Designing a minibinder against a Fur family regulator

The binder covers a surface formed by two helices of the target and several nearby loops, where nonpolar side chains lie among charged ones. The target is a Fur family ferric uptake transcriptional regulator from Microbacteriaceae, and the binder is an 80-residue miniprotein. All structures and outcomes here are computed predictions, untested by experiment.

Target sequence: MTDPRRAVLQALAEAPHASADDLHGSVSAALPGTSLQSVYNALADFTAVGLVRRIEPAGLPGLFELRVDDNHHHLICSVCGAVEDVDCVVGEAPCLTPGDAHGYAVSVAEVTFWGVCPACAAAAAS

Starting binder sequence: GNRSIYEVRRTFIFRDEDGEIDEVSFPYRITRSQLETLLRRNRKKYIIEQDGDRYLLIRDLGDENGILAVRRSIRLIRAR

Folding the sequences together gives this model.
Amino acid sequence: MTDPRRAVLQALAEAPHASADDLHGSVSAALPGTSLQSVYNALADFTAVGLVRRIEPAGLPGLFELRVDDNHHHLICSVCGAVEDVDCVVGEAPCLTPGDAHGYAVSVAEVTFWGVCPACAAAAAS
Amino acid sequence: GNRSIYEVRRTFIFRDEDGEIDEVSFPYRITRSQLETLLRRNRKKYIIEQDGDRYLLIRDLGDENGILAVRRSIRLIRAR
């Protein structure tokens, strides 16, 4: 019998930046009767131990991804919300250091690049 | 060199609803540069074992939230 946790991970592997609602749709197709709450619970468990990452782009639903521990950032289309992973050129985190850390031991810099994807740019030009 | 390609198999090991141990694995590919970043970034969180061009990264979670362990099994698939 397929476990909701297995189904959530399989759905994430196929959809690299998915909302909980998107994941629930995919999981319910594979495991009918699975509640949205069960999907949230699985995501919360994976996120709590650092195996899944949640990102919260401005104006978009929270999205989940399997990529962790690899110092990557995101490029997001300001028109359609499409998300691409981008690797940091600097191999260590934090890849950026504030000019004044105010006594913090800084551990991570998260960078979001906003732009217009090729598809949206092409649609605007036509 | 830096254009060598490695296959990573990332495995999640967890307890299912029946209390039985289950696992899910996902393969993906990385460059040498990405491998070096992964190794440097995770040396404190993971036990790292190396045998030639093969690496194993293991993090034991001790059944935290029903999750027992994760690992990455890494091997060279194209040298440059």

Each round makes one mutation in the binder and compares the result with the current lead, which is initially the starting design.

If only variants that improve binding are worth keeping, does F12R qualify? It doesn't; predicted binding falls sharply. F12, on the binder's first strand, rests against target L9, L51 and L66. With arginine there, the binder cannot be placed reliably on the target. The likely problem is the cost of burying a charge among leucines.

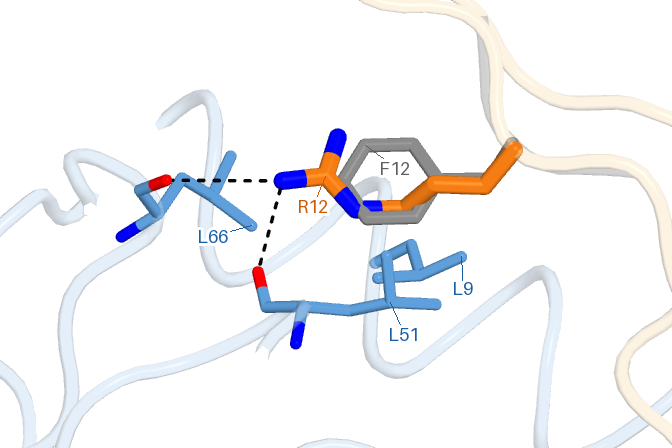
Binder mutation F12R near target L9, L51 and L66, with the old side chain in gray, the new one in orange and target residues in blue. Throughout, dashed lines are the polar contacts of just the one model drawn; the discussion ignores those that don't recur across predictions.

How should I67Y be ranked against the current lead? About level in predicted binding. The binder's loop residue I67 touches target D45, F46 and L51. Tyrosine gives up L51 but reaches target R5 and hydrogen-bonds to D45. These gains and losses may roughly cancel, and the lead keeps isoleucine.

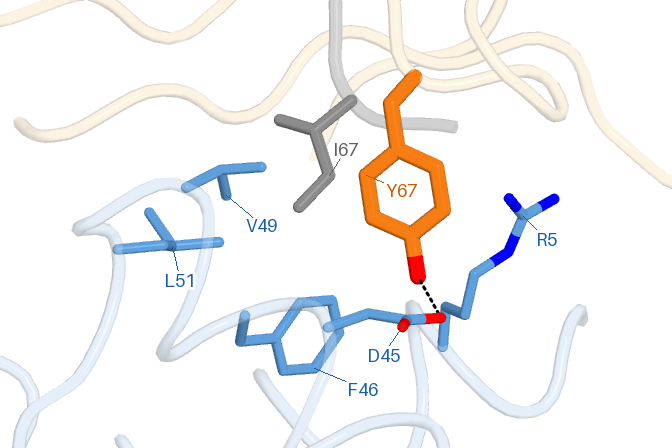
Binder mutation I67Y with target R5, D45, F46, V49 and L51.

Would R59L help or hurt the interaction with the target? It is predicted to hurt. R59, on the binder's fourth strand, donates a hydrogen bond to the backbone of target V49. Leucine has no side-chain donor and makes no lasting contact, while binder F14, D16 and E17 also lose contacts with target R5 and D3. The arginine probably helps position the binder, and it stays.

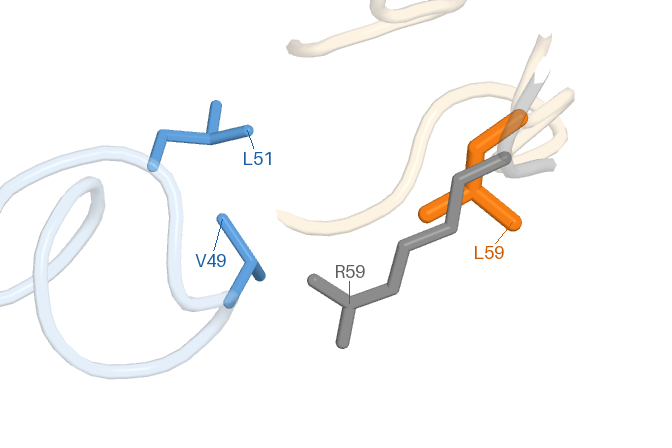
Binder mutation R59L with target V49 and L51.

If Q34E is introduced, does binding go down? No, predicted binding holds about steady. Q34, in the binder's helix, hydrogen-bonds to target D87, whereas glutamate puts a negative charge beside that aspartate. The exchange looks unfavorable, so its small effect suggests that this contact contributes little. It is not adopted.

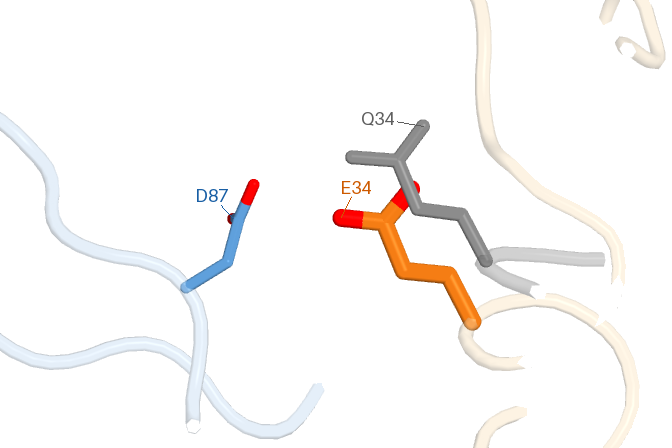
Binder mutation Q34E with target D87.

Does F12H loosen the binder's hold on the target? No, the modelled hold is essentially unaffected. Histidine keeps phenylalanine's contacts with target L9 and L51, though it loses L66. Unlike arginine, it offers a flat ring that can remain uncharged, which may be why the leucines tolerate it. The lead is unchanged.

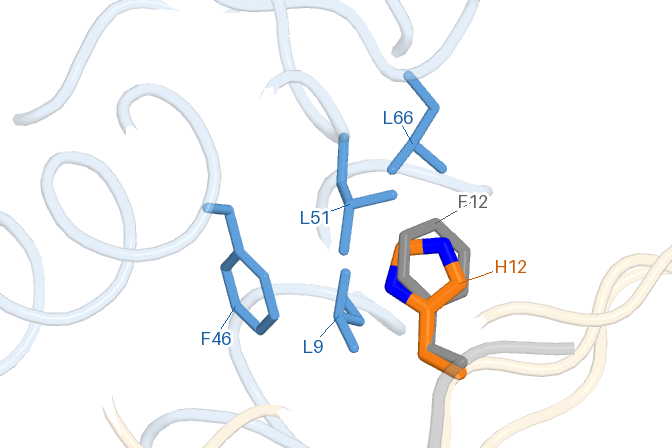
Binder mutation F12H with target L9, F46, L51 and L66.

Does N42G qualify as an improvement? It doesn't; predicted binding goes down. N42, in the binder's helix, lies against target D69 and hydrogen-bonds to its backbone. Glycine has no side chain to do either, and it also tends to destabilize helices. Either effect could account for the decline, and asparagine stays.

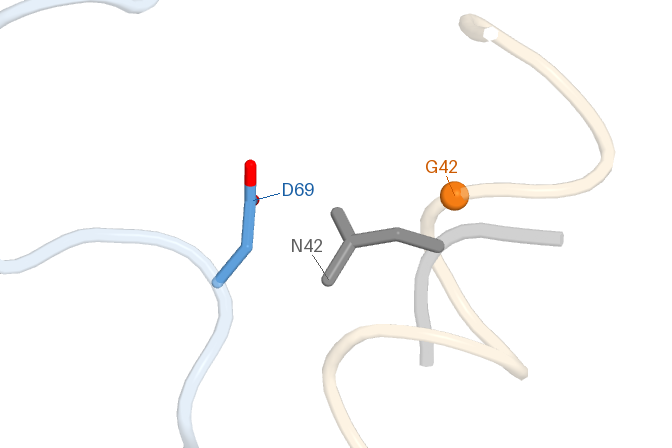
Binder mutation N42G with target D69.

Where does I67M rank against the current lead? Roughly level in predicted binding. Methionine keeps the contact with target D45 and trades F46 and L51 for V49, while binder F12 now reaches target F46. As with tyrosine, another bulky side chain seems able to occupy this spot without improving on isoleucine, which remains.

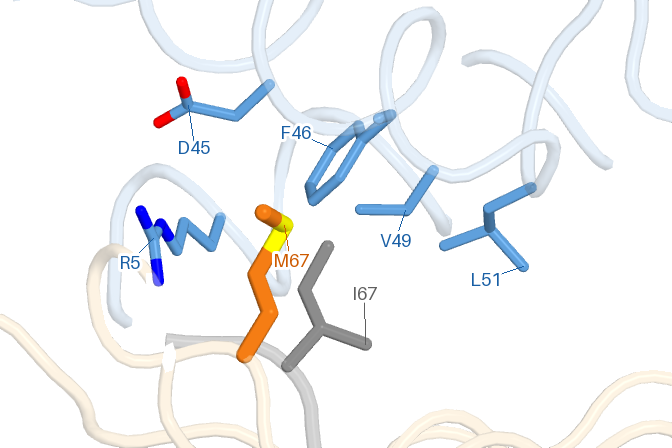
Binder mutation I67M with target R5, D45, F46, V49 and L51.

Would F12Y help or hurt? It is predicted to help, and this variant becomes the current lead. Tyrosine stays against target L9 and L51 and lets go of L66. Elsewhere, binder R15 gains a backbone hydrogen bond to target R5 and binder I67 reaches target V49, although binder R10 and Y46 lose hydrogen bonds to target L51 and D69, respectively. The new hydroxyl shows no bond to the target, and histidine touches the same leucines without benefit. A subtle reseating of the binder is plausible, but the contacts do not settle the cause.

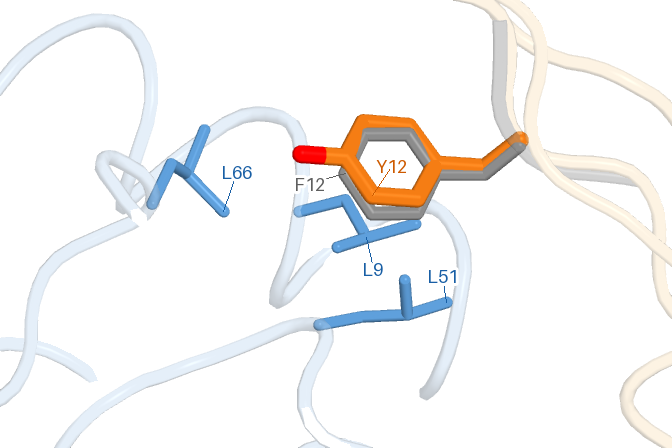
Binder mutation F12Y with target L9, L51 and L66.

With R41L added, does binding drop? No, it is expected to stay about the same. R41 extends from the binder's helix to target D69, D70, N71 and A93, while the shorter leucine reaches only D70 and N71. The arginine forms no salt bridge despite its acidic neighbors, which may explain why its charge is dispensable. R41L is not carried forward.

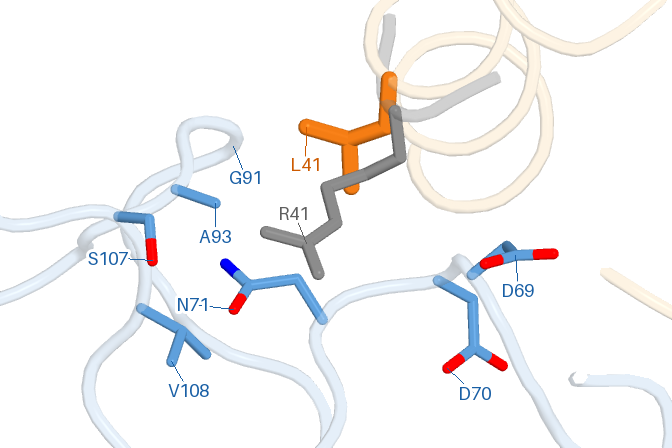
Binder mutation R41L with target D69, D70, N71, G91, A93, S107 and V108.

Does D16F weaken the hold on the target? Yes, the predicted hold is greatly reduced, so aspartate stays. Both side chains touch target D3 from the binder's first strand. With phenylalanine, however, the flanking binder residues R15 and E17 lose their backbone hydrogen bonds to target R5 and D3. A bulky nonpolar ring probably disturbs the close fit along this polar edge.

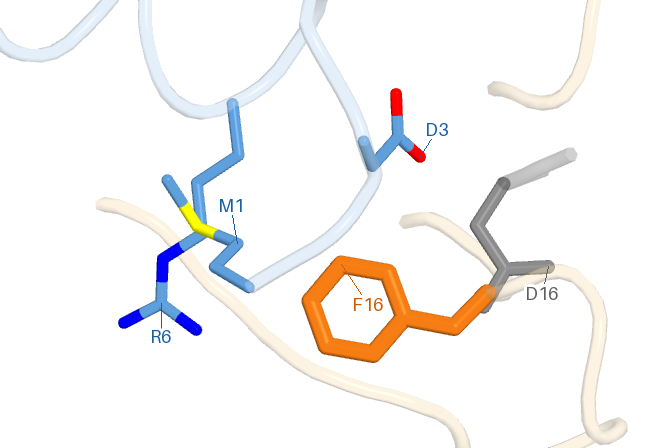
Binder mutation D16F with target M1, D3 and R6.

Is F14D a variant that improves binding? It isn't; computed binding drops steeply. F14, on the same binder strand, nestles against target R5, R6 and L9, whereas aspartate only grazes target T2. The backbone hydrogen bonds from binder R15 and E17 disappear too. An acid might seem a good partner for arginines, but their long side chains also present nonpolar surface, which the ring apparently covers along with L9. Phenylalanine stays.

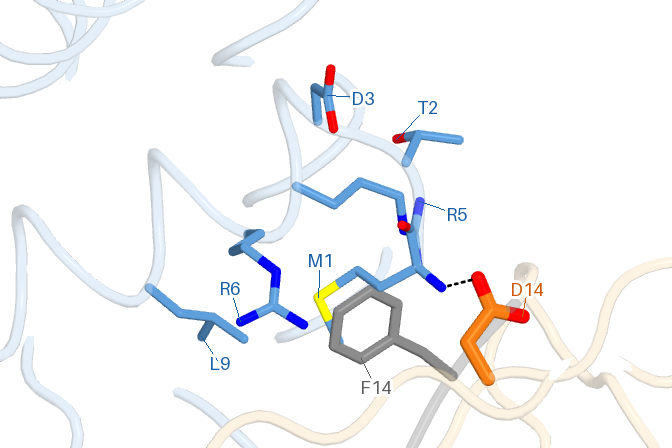
Binder mutation F14D with target M1, T2, D3, R5, R6 and L9.

How does F26I compare with the current lead? It ranks higher in predicted binding and takes over as lead, carrying F12Y with it. F26, on the binder's second strand, meets target L9, Q10 and A13. Isoleucine keeps the nonpolar L9 and A13 and leaves the polar Q10. Its compact shape may fit this helix face better, and beta-branched residues generally suit strands, though both explanations are inferences.

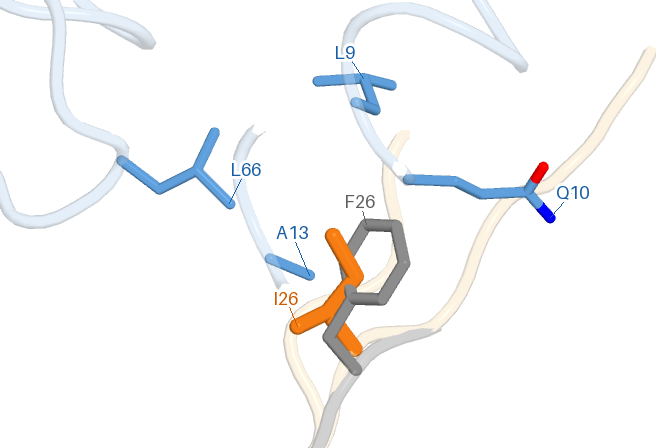
Binder mutation F26I with target L9, Q10, A13 and L66.

Would E64S help or hurt? Neither, really, according to the prediction. The binder's loop residue E64 leans on target V49, which serine only brushes, and binder N65 loses its contact with target D45. Glutamate has no charged partner on the target here, so shortening it probably sacrifices little. The lead stays as it is.

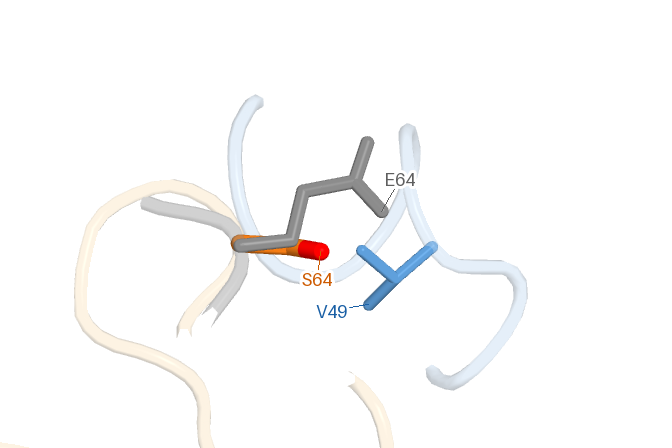
Binder mutation E64S with target V49.

If T37V goes in, does binding go down? No, modelled binding holds about steady. T37, in the binder's helix, skims target D70 and G91, while the similarly sized valine settles against G91. Replacing a hydroxyl with a methyl group seems to matter little at so light a contact, and threonine is retained.

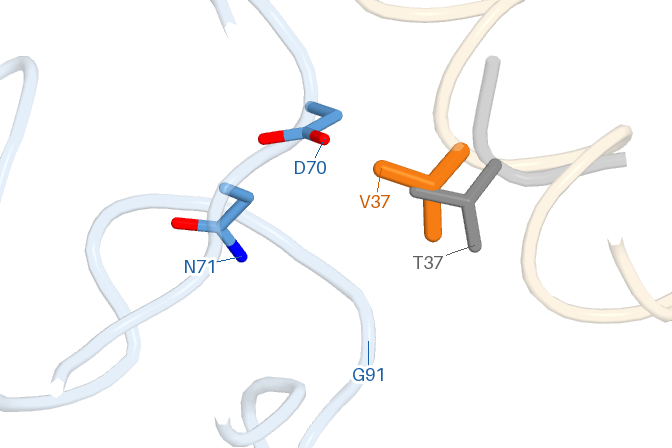
Binder mutation T37V with target D70, N71 and G91.

Does I67S reduce the binder's hold? Yes, the predicted hold is weaker. In the current lead, binder I67 sits against target D45, F46 and V49. Serine maintains no contact, the binder shifts on the target, and binder Y12 comes away from target L9. Since tyrosine and methionine are tolerated in an earlier lead, the position appears to need bulk more than one exact shape. Isoleucine stays.

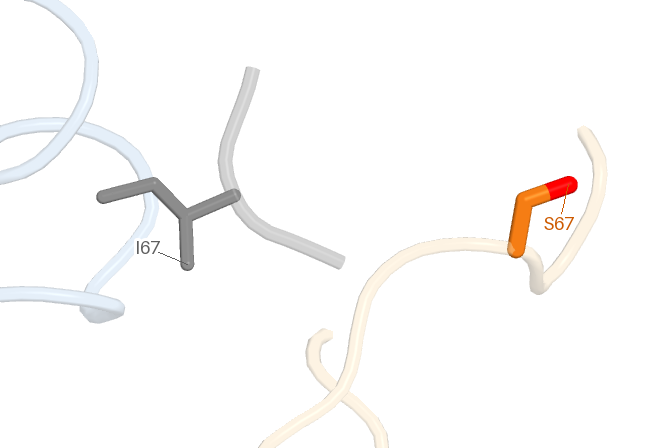
Binder mutation I67S, with the earlier binder overlaid on the variant's pose and no target residue near enough to draw.

Does E64P earn a place by improving binding? It doesn't; predicted binding is flat. Proline touches target V49 as glutamate does, although binder R59 and G66 lose hydrogen bonds to target V49 and R5, respectively. Together with serine, this suggests a permissive position. It also shows that R59's hydrogen bond can go without a clear penalty, so its loss may not fully explain R59L.

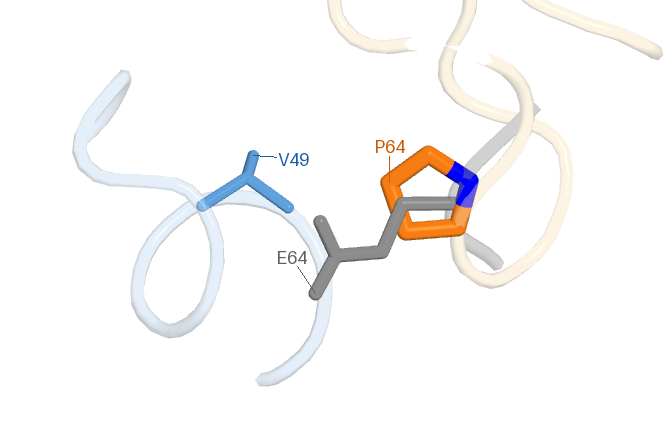
Binder mutation E64P with target V49.

The best design overall combines F12Y and F26I. It is predicted to bind far better than the starting design, with a confidently modelled interface.

Final binder sequence: GNRSIYEVRRTYIFRDEDGEIDEVSIPYRITRSQLETLLRRNRKKYIIEQDGDRYLLIRDLGDENGILAVRRSIRLIRAR

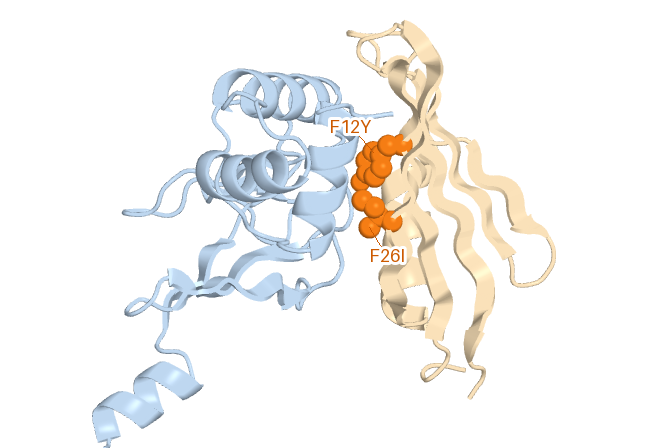
The whole final complex, with the target in pale blue, the binder in pale orange and the side chains that differ from the start as orange spheres.

On this target, the predictions favor nonpolar coverage of the patch around L9, A13 and L51. Binder position 12 needs a ring, with tyrosine the best of those tried. Position 14 does well with phenylalanine across target R5, R6 and L9, and position 26 prefers isoleucine to phenylalanine. Position 67 needs a sizable, largely nonpolar side chain near target D45, F46 and V49.

Around that patch, the predictions favor keeping binder D16 beside the backbone hydrogen bonds to target D3 and R5, binder N42 against target D69, and binder R59 near target V49. Binder positions 34, 37, 41 and 64 tolerate the substitutions tried but gain nothing clear from them. The changes to avoid in the binder are arginine at 12, aspartate at 14, a bulky ring at 16, leucine at 59, and shrinking 42 or 67 until it no longer reaches the target.